The target was the spore protein YabP from Clostridia. Its binding site comprised two stretches of β-strand and the adjoining loops.

Target sequence: MADGQHQLSIINREKLVISGVLQVLNYDEEEILLETTLGYLVIKGSNFNISNLSLETGNLELSGRVNNLSYSEGKGARGKGLMQRLFK

Starting minibinder, 69 residues: SNIPYAAIAKYLLALLRTGKVEGFLSDDDLRGFIRIAEQAVKQPISQRDKKAALDLIMEANEIMRRNAQ

Modelled complex:
């Protein structure tokens, strides 16, 4: 089950191990948008590469240089608005 | 094994994007597409191909969400 617990580990500012991932909503080398059990997560940086993903277990592994991590609440209209801004 | 998951994922994404096959796909078919895309992400493939695999996952999930309504 893609479970209810979200954890995020950042190793050397260049590797992220993330659980509680419900969906990958956007991915490129500078920006990743995730839906997690605790809200939307925006990861900004450079040279991002997803090396492992299982939505059944809710796990994602990512390499790249991390500059910023931001959480946004919610589902509903506010969440959709953030997602639209990030996809521009 | 040397399965070309990225090529398969790109083909399946293109198939979904025709808009002509969605009604013929079960949720089990769509979960299979997602598993193929997840395997592609694990391989040492181009970033463009990883984006295609992730798009396939997102679009397959969207279809299953609509089917559940």
């Amino acid at each position: 089950m893609a479970d209810g617990q979200h954890q995020l580990s950042i190793i050397n500012r260049e590797k992220l191990v993330i659980s509680g991932v419900l969906q990958v909503l956007n991915y490129d080398e500078e920006e990743i948008l995730l839906e997690t059990t605790l809200g939307y997560l925006v990861i900004k940086g450079s040279n991002f590469n997803i090396s492992n993903l299982s939505l059944e277990t809710g796990n994602l592994e990512l390499s790249g240089r991390v500059n910023n991590l931001s959480y946004s609440e919610g589902k509903g209209a506010r969440g959709k608005g953030l997602m639209q801004r990030l996809f521009k | 094994s040397n399965i070309p998951y990225a090529a398969i994922a790109k083909y399946l994404l293109a198939l979904l994007r025709t808009g002509k096959v969605e009604g013929f796909l079960s949720d089990d078919d769509l979960r299979g597409f997602i598993r193929i895309a997840e395997q592609a992400v694990k391989q040492p493939i181009s970033q463009r191909d990883k984006k295609a695999a992730l798009d396939l996952i997102m679009e397959a999930n969207e279809i299953m969400r609509r089917n559940a309504q």

The binder's second and third helices faced target residues Leu22 to Glu29 and Phe48 to Leu55. Each round mutated the working design, meaning the best variant so far. All structures and outcomes were computed predictions, and none was tested by experiment.

## Round 1: V41L

With V41L, binding was expected to decrease relative to the starting design. Val41, in binder helix 2, had rested against target Ile50, whereas the leucine variant could not be placed reliably. The site may suit a compact nonpolar side chain, and valine was kept.

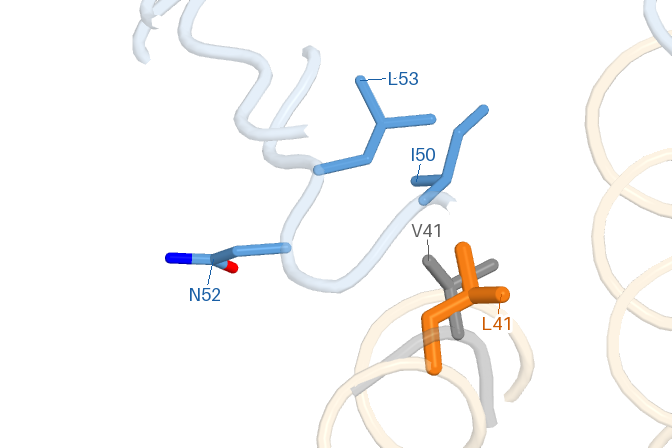
V41L with target Ile50, Asn52 and Leu53, showing the old side chain in gray, the new one in orange and target residues in blue. In every panel, a dashed line is a polar contact in that particular model; only those that persist from model to model count as bonds in the text.

## Round 2: E38I

The predicted outcome of E38I was a large loss of affinity. Glu38, in helix 2, had lain against target Leu53 and Ser54 and hydrogen-bonded to the Leu55 backbone. An isoleucine side chain cannot form that bond, which may explain why no dependable binding mode emerged. Glutamate was retained.

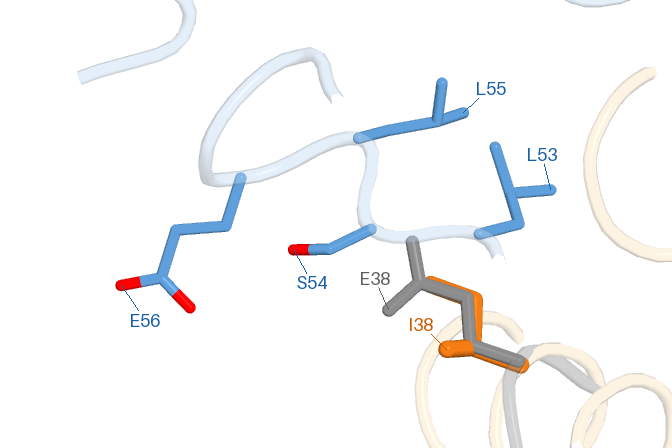
E38I overlaid on the earlier design's pose, with target Leu53, Ser54, Leu55 and Glu56.

## Round 3: K42H

Modeling suggested that, upon K42H, the binder roughly retained its affinity. Lys42, in helix 2, had only grazed target Ser51, Asn52 and Leu53. Histidine contacted Asn52 and hydrogen-bonded to the Leu53 backbone, but these additions brought no evident benefit, and lysine stayed.

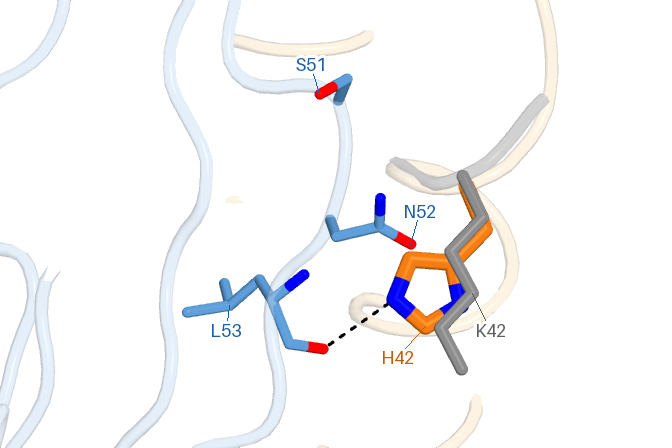
K42H beside target Ser51, Asn52 and Leu53.

## Round 4: E38Q and M58T

The pair E38Q and M58T was predicted to underperform the working design. Binder Glu38 had engaged target Leu53 to Leu55, and Met58, in helix 3, had contacted target Leu25. The variant's placement was uncertain. Either the lost charge or the shortened nonpolar side chain could have been responsible, and neither mutation was kept.

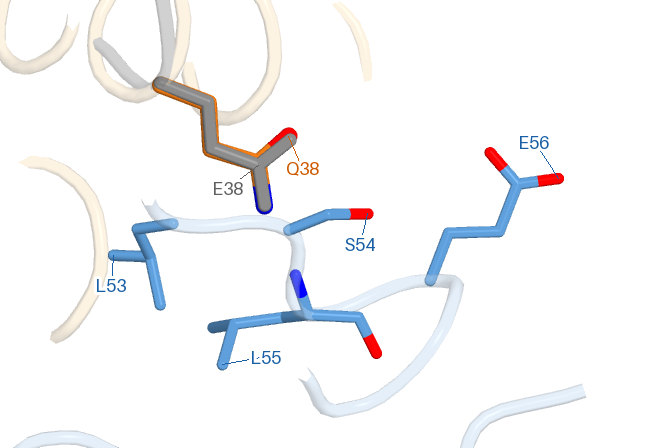
E38Q overlaid on the earlier design's pose, with target Leu53 to Glu56.

## Round 5: K51R

For the K51R variant, computed affinity held about steady. Lys51, in helix 3, had brushed target Asn26 and Tyr27, while arginine hydrogen-bonded to Asn26 and the Tyr27 backbone. Binder Gln47 gained packing against target Tyr27, but binder Leu54 lost contact with target Ile50, possibly offsetting the gains. Lysine was retained.

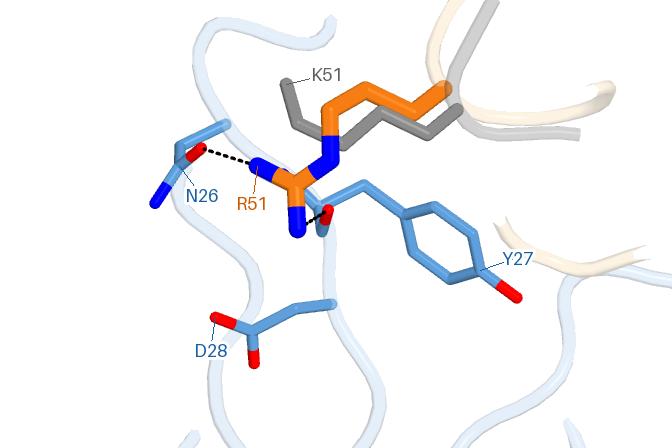
K51R beside target Asn26, Tyr27 and Asp28.

## Round 6: L54Q

L54Q was predicted to strongly disfavor complex formation. Leu54, in helix 3, had nestled among target Val24, Tyr27 and Ile50, and glutamine gave no well-defined complex. Burying a polar amide in this hydrophobic patch was probably costly. The mutation was dropped.

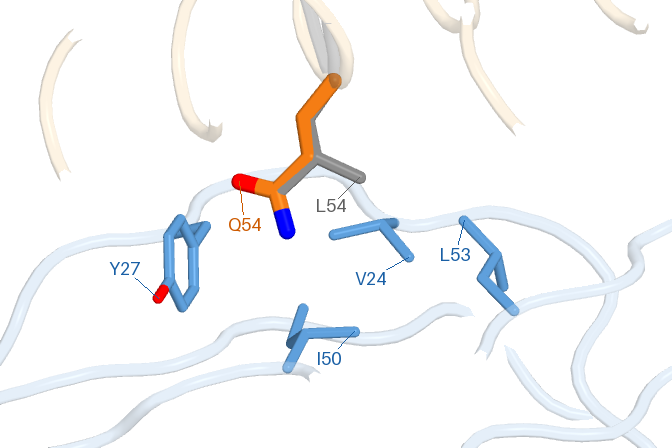
L54Q overlaid on the earlier design's pose, with target Val24, Tyr27, Ile50 and Leu53.

## Round 7: E38P

With E38P, binding was expected to fall far below that of the working design. No reliable placement was obtained. Proline lacks the carboxylate with which binder Glu38 had engaged the target Leu55 backbone, and it may also have distorted helix 2. Glutamate stayed.

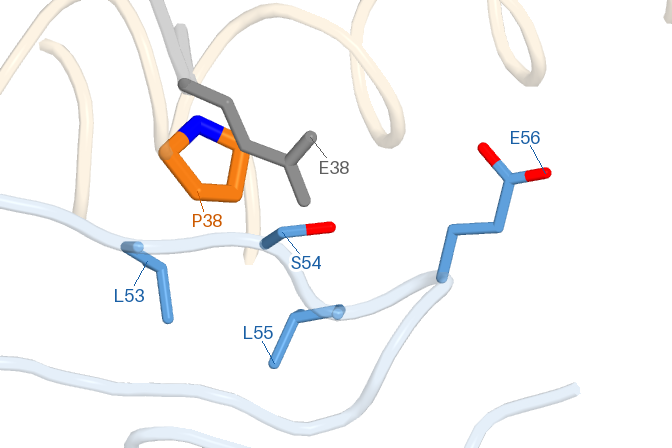
E38P overlaid on the earlier design's pose, with target Leu53 to Glu56.

## Round 8: N61Q

The predicted outcome of N61Q was a gain of affinity. Asn61, in helix 3, had scarcely reached target Gln23 and Leu55, whereas glutamine settled against Gln23. Its extra methylene plausibly brought the amide within reach of the target strand. N61Q entered the working design.

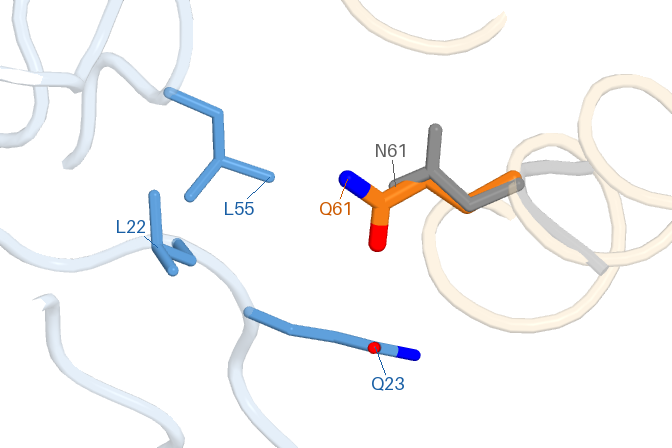
N61Q beside target Leu22, Gln23 and Leu55.

## Round 9: L54M

Modeling suggested that, upon L54M, the binder gained substantially in affinity. Methionine preserved leucine's contacts with target Val24, Tyr27 and Ile50 and added Leu53, so its longer, flexible chain probably fitted the hydrophobic patch better. Binder Gln47 switched its hydrogen bond from target Tyr27 to Glu29 and met Asn49, while binder Lys50 gained packing against target Ile50. L54M was carried forward with N61Q.

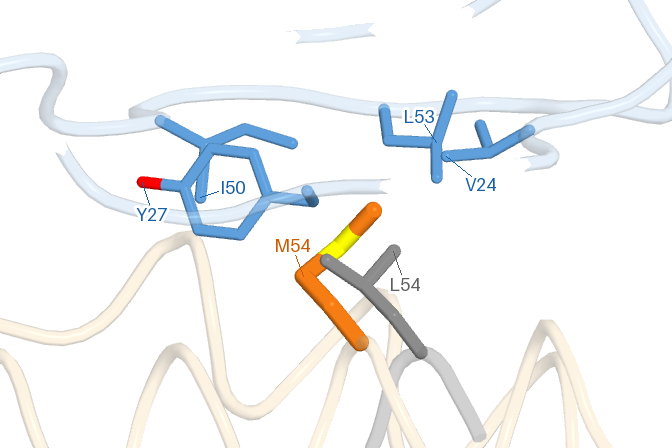
L54M among target Val24, Tyr27, Ile50 and Leu53.

## Round 10: Q61V

For the Q61V variant, predicted affinity was essentially unchanged. In the working design, binder Gln61 contacted target Gln23 and Leu55 and hydrogen-bonded to the backbones of Leu22 and Val24. Valine kept only the Gln23 contact, although a new salt bridge between binder Arg65 and target Glu35 may have compensated. Glutamine remained.

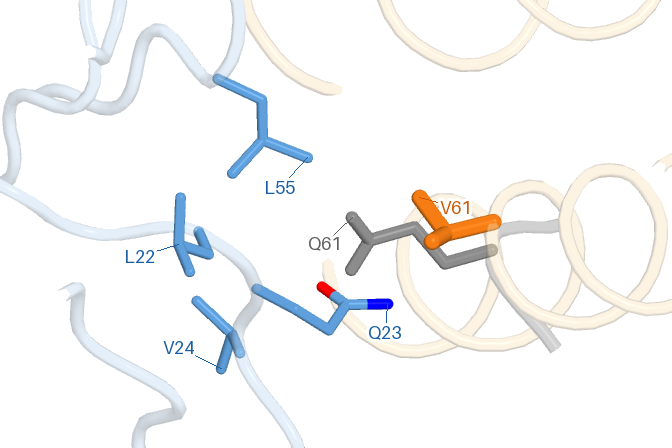
Q61V beside target Leu22, Gln23, Val24 and Leu55.

## Round 11: V41N

V41N was predicted to make complex formation much less favorable. Asparagine touched target Ile50 as valine had, but binder Gln61 lost its bond to the target Val24 backbone. A polar amide was presumably a poor partner for isoleucine, even with the contact preserved. Valine was kept.

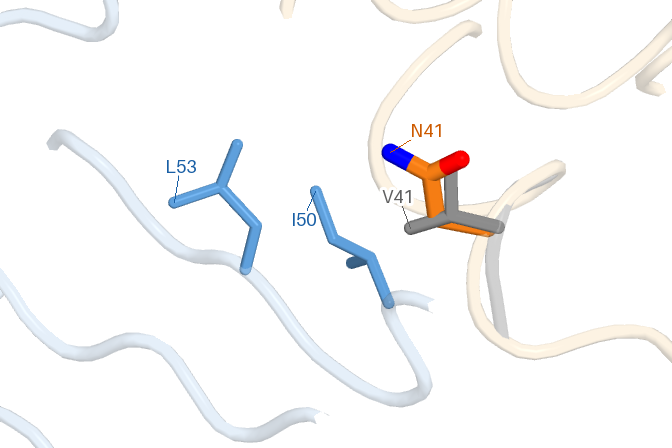
V41N beside target Ile50 and Leu53.

## Round 12: I34M

With I34M, binding was expected to stay about level with the working design. Both side chains at this helix 2 position merely skimmed target Leu55. Binder Lys51 gained contact with target Asp28, while hydrogen bonds from binder Gln47 to target Glu29 and from binder Gln61 to the target Leu22 backbone disappeared. Isoleucine was retained.

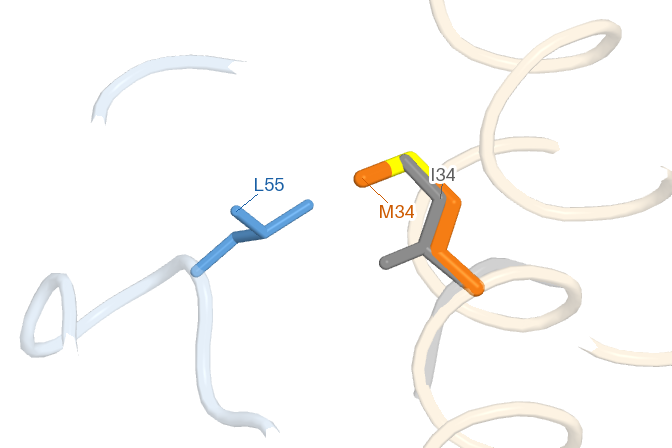
I34M beside target Leu55.

## Round 13: E38Y

The prediction for E38Y was a large loss of affinity. The variant had no dependable position on the target. A bulky, neutral ring probably could not reproduce the fit of binder Glu38 against target Leu53, Ser54 and the Leu55 backbone. The mutation was discarded.

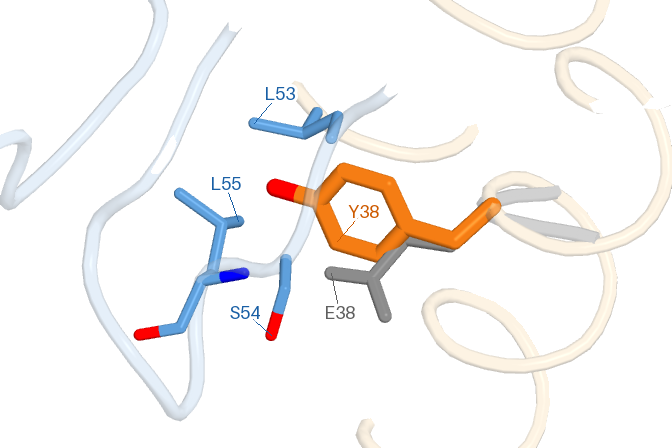
E38Y overlaid on the earlier design's pose, with target Leu53, Ser54 and Leu55.

## Round 14: M54W

Modeling suggested that, upon M54W, the binder's affinity dropped sharply. Tryptophan retained target Val24, Tyr27 and Ile50, lost Leu53, reached Asn26, Ile32, Leu34 and Leu60, and hydrogen-bonded to the Asn26 backbone. Binder Gln47 shifted its hydrogen bond from target Glu29 to Tyr27, binder Ile57 met target Val24, and binder Met58 left target Asn26. The wider contacts did not explain the result, though the large ring may have strained the fit. Methionine stayed.

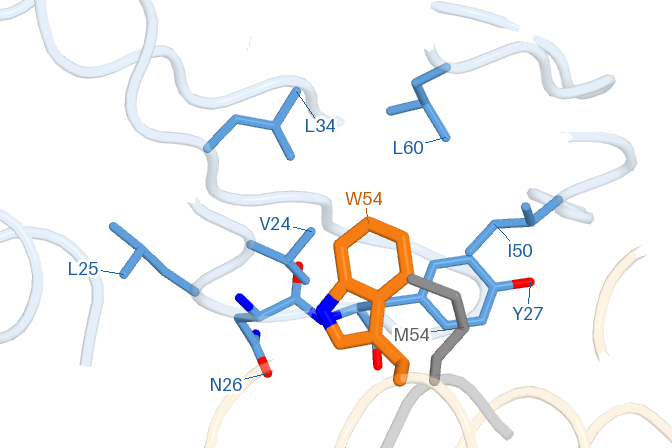
M54W among target Val24 to Tyr27, Leu34, Ile50 and Leu60.

## Round 15: E38D

For the E38D variant, computed affinity declined steeply. The complex could not be modeled with confidence. Aspartate preserves the charge of binder Glu38 but is one methylene shorter, suggesting that reach to the target Leu55 backbone mattered and charge alone was insufficient. Glutamate was kept.

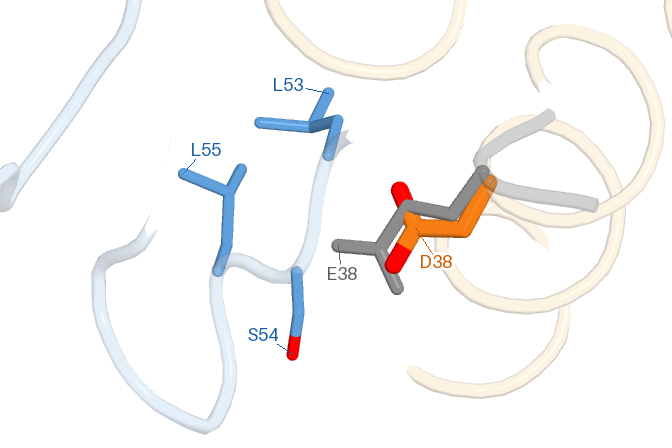
E38D beside target Leu53, Ser54 and Leu55.

## Round 16: I57V and E62K

Together, I57V and E62K were predicted to favor complex formation. In helix 3, Val57 contacted target Leu53 as isoleucine had, and neither residue at position 62 engaged the target consistently. Binder Ile34 and Lys51 gained packing against target Leu55 and Asp28, respectively, while binder Lys51 and Gln61 lost their bonds to the target Tyr27 and Leu22 backbones. The smaller side chain may have let the helices resettle, or the charge reversal may have suited the acidic target surface, but their effects were not separated. Both were adopted.

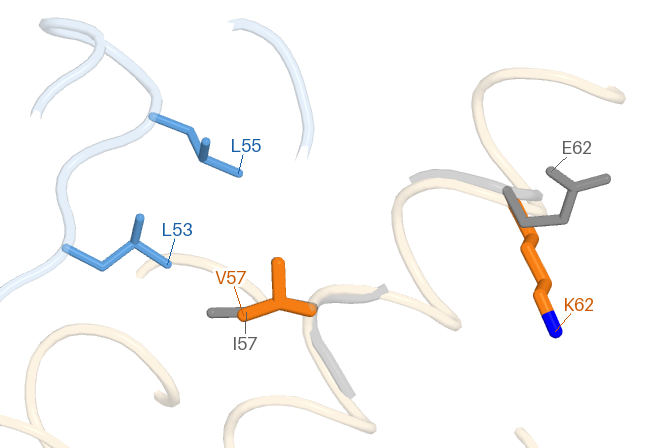
I57V and E62K, shown with target Leu53 and Leu55.

## Final design and target preferences

The best design overall carried L54M, I57V, N61Q and E62K. It had a confidently modeled interface and was predicted to bind far better than the start.

Final sequence: SNIPYAAIAKYLLALLRTGKVEGFLSDDDLRGFIRIAEQAVKQPISQRDKKAAMDLVMEAQKIMRRNAQ

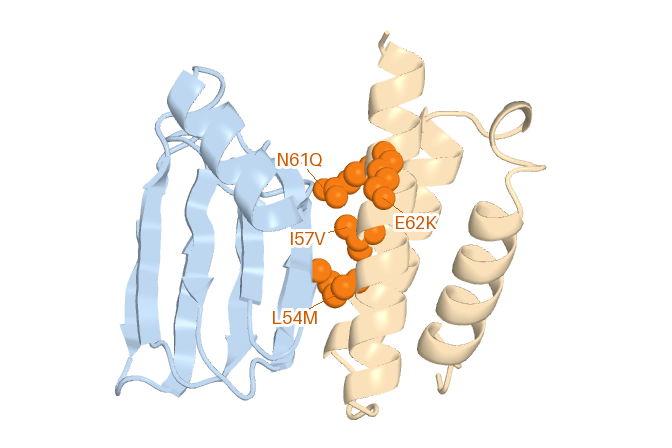
The final complex, with the target in pale blue, the binder in pale orange and side chains differing from the start as orange spheres.

The predictions favored a flexible hydrophobic side chain at binder position 54, where methionine spanned target Val24, Tyr27, Ile50 and Leu53. They also favored glutamate at position 38, bonded to the target Leu55 backbone, and compact, nonpolar valine at position 41 against target Ile50. At position 61, glutamine surpassed asparagine, although valine did about as well as glutamine.

Binder Ile34, Val57 and Met58 extended the nonpolar surface, and Gln47, Lys50, Lys51 and Arg65 supplied polar side chains around it, but preferences at these positions were less well established. Substitutions at positions 34, 42 and 51 made little predicted difference, even where they added hydrogen bonds.

The predictions argued against replacing Glu38, even with aspartate, against a polar amide at position 41 or 54, and against the extra bulk of leucine at 41 or tryptophan at 54.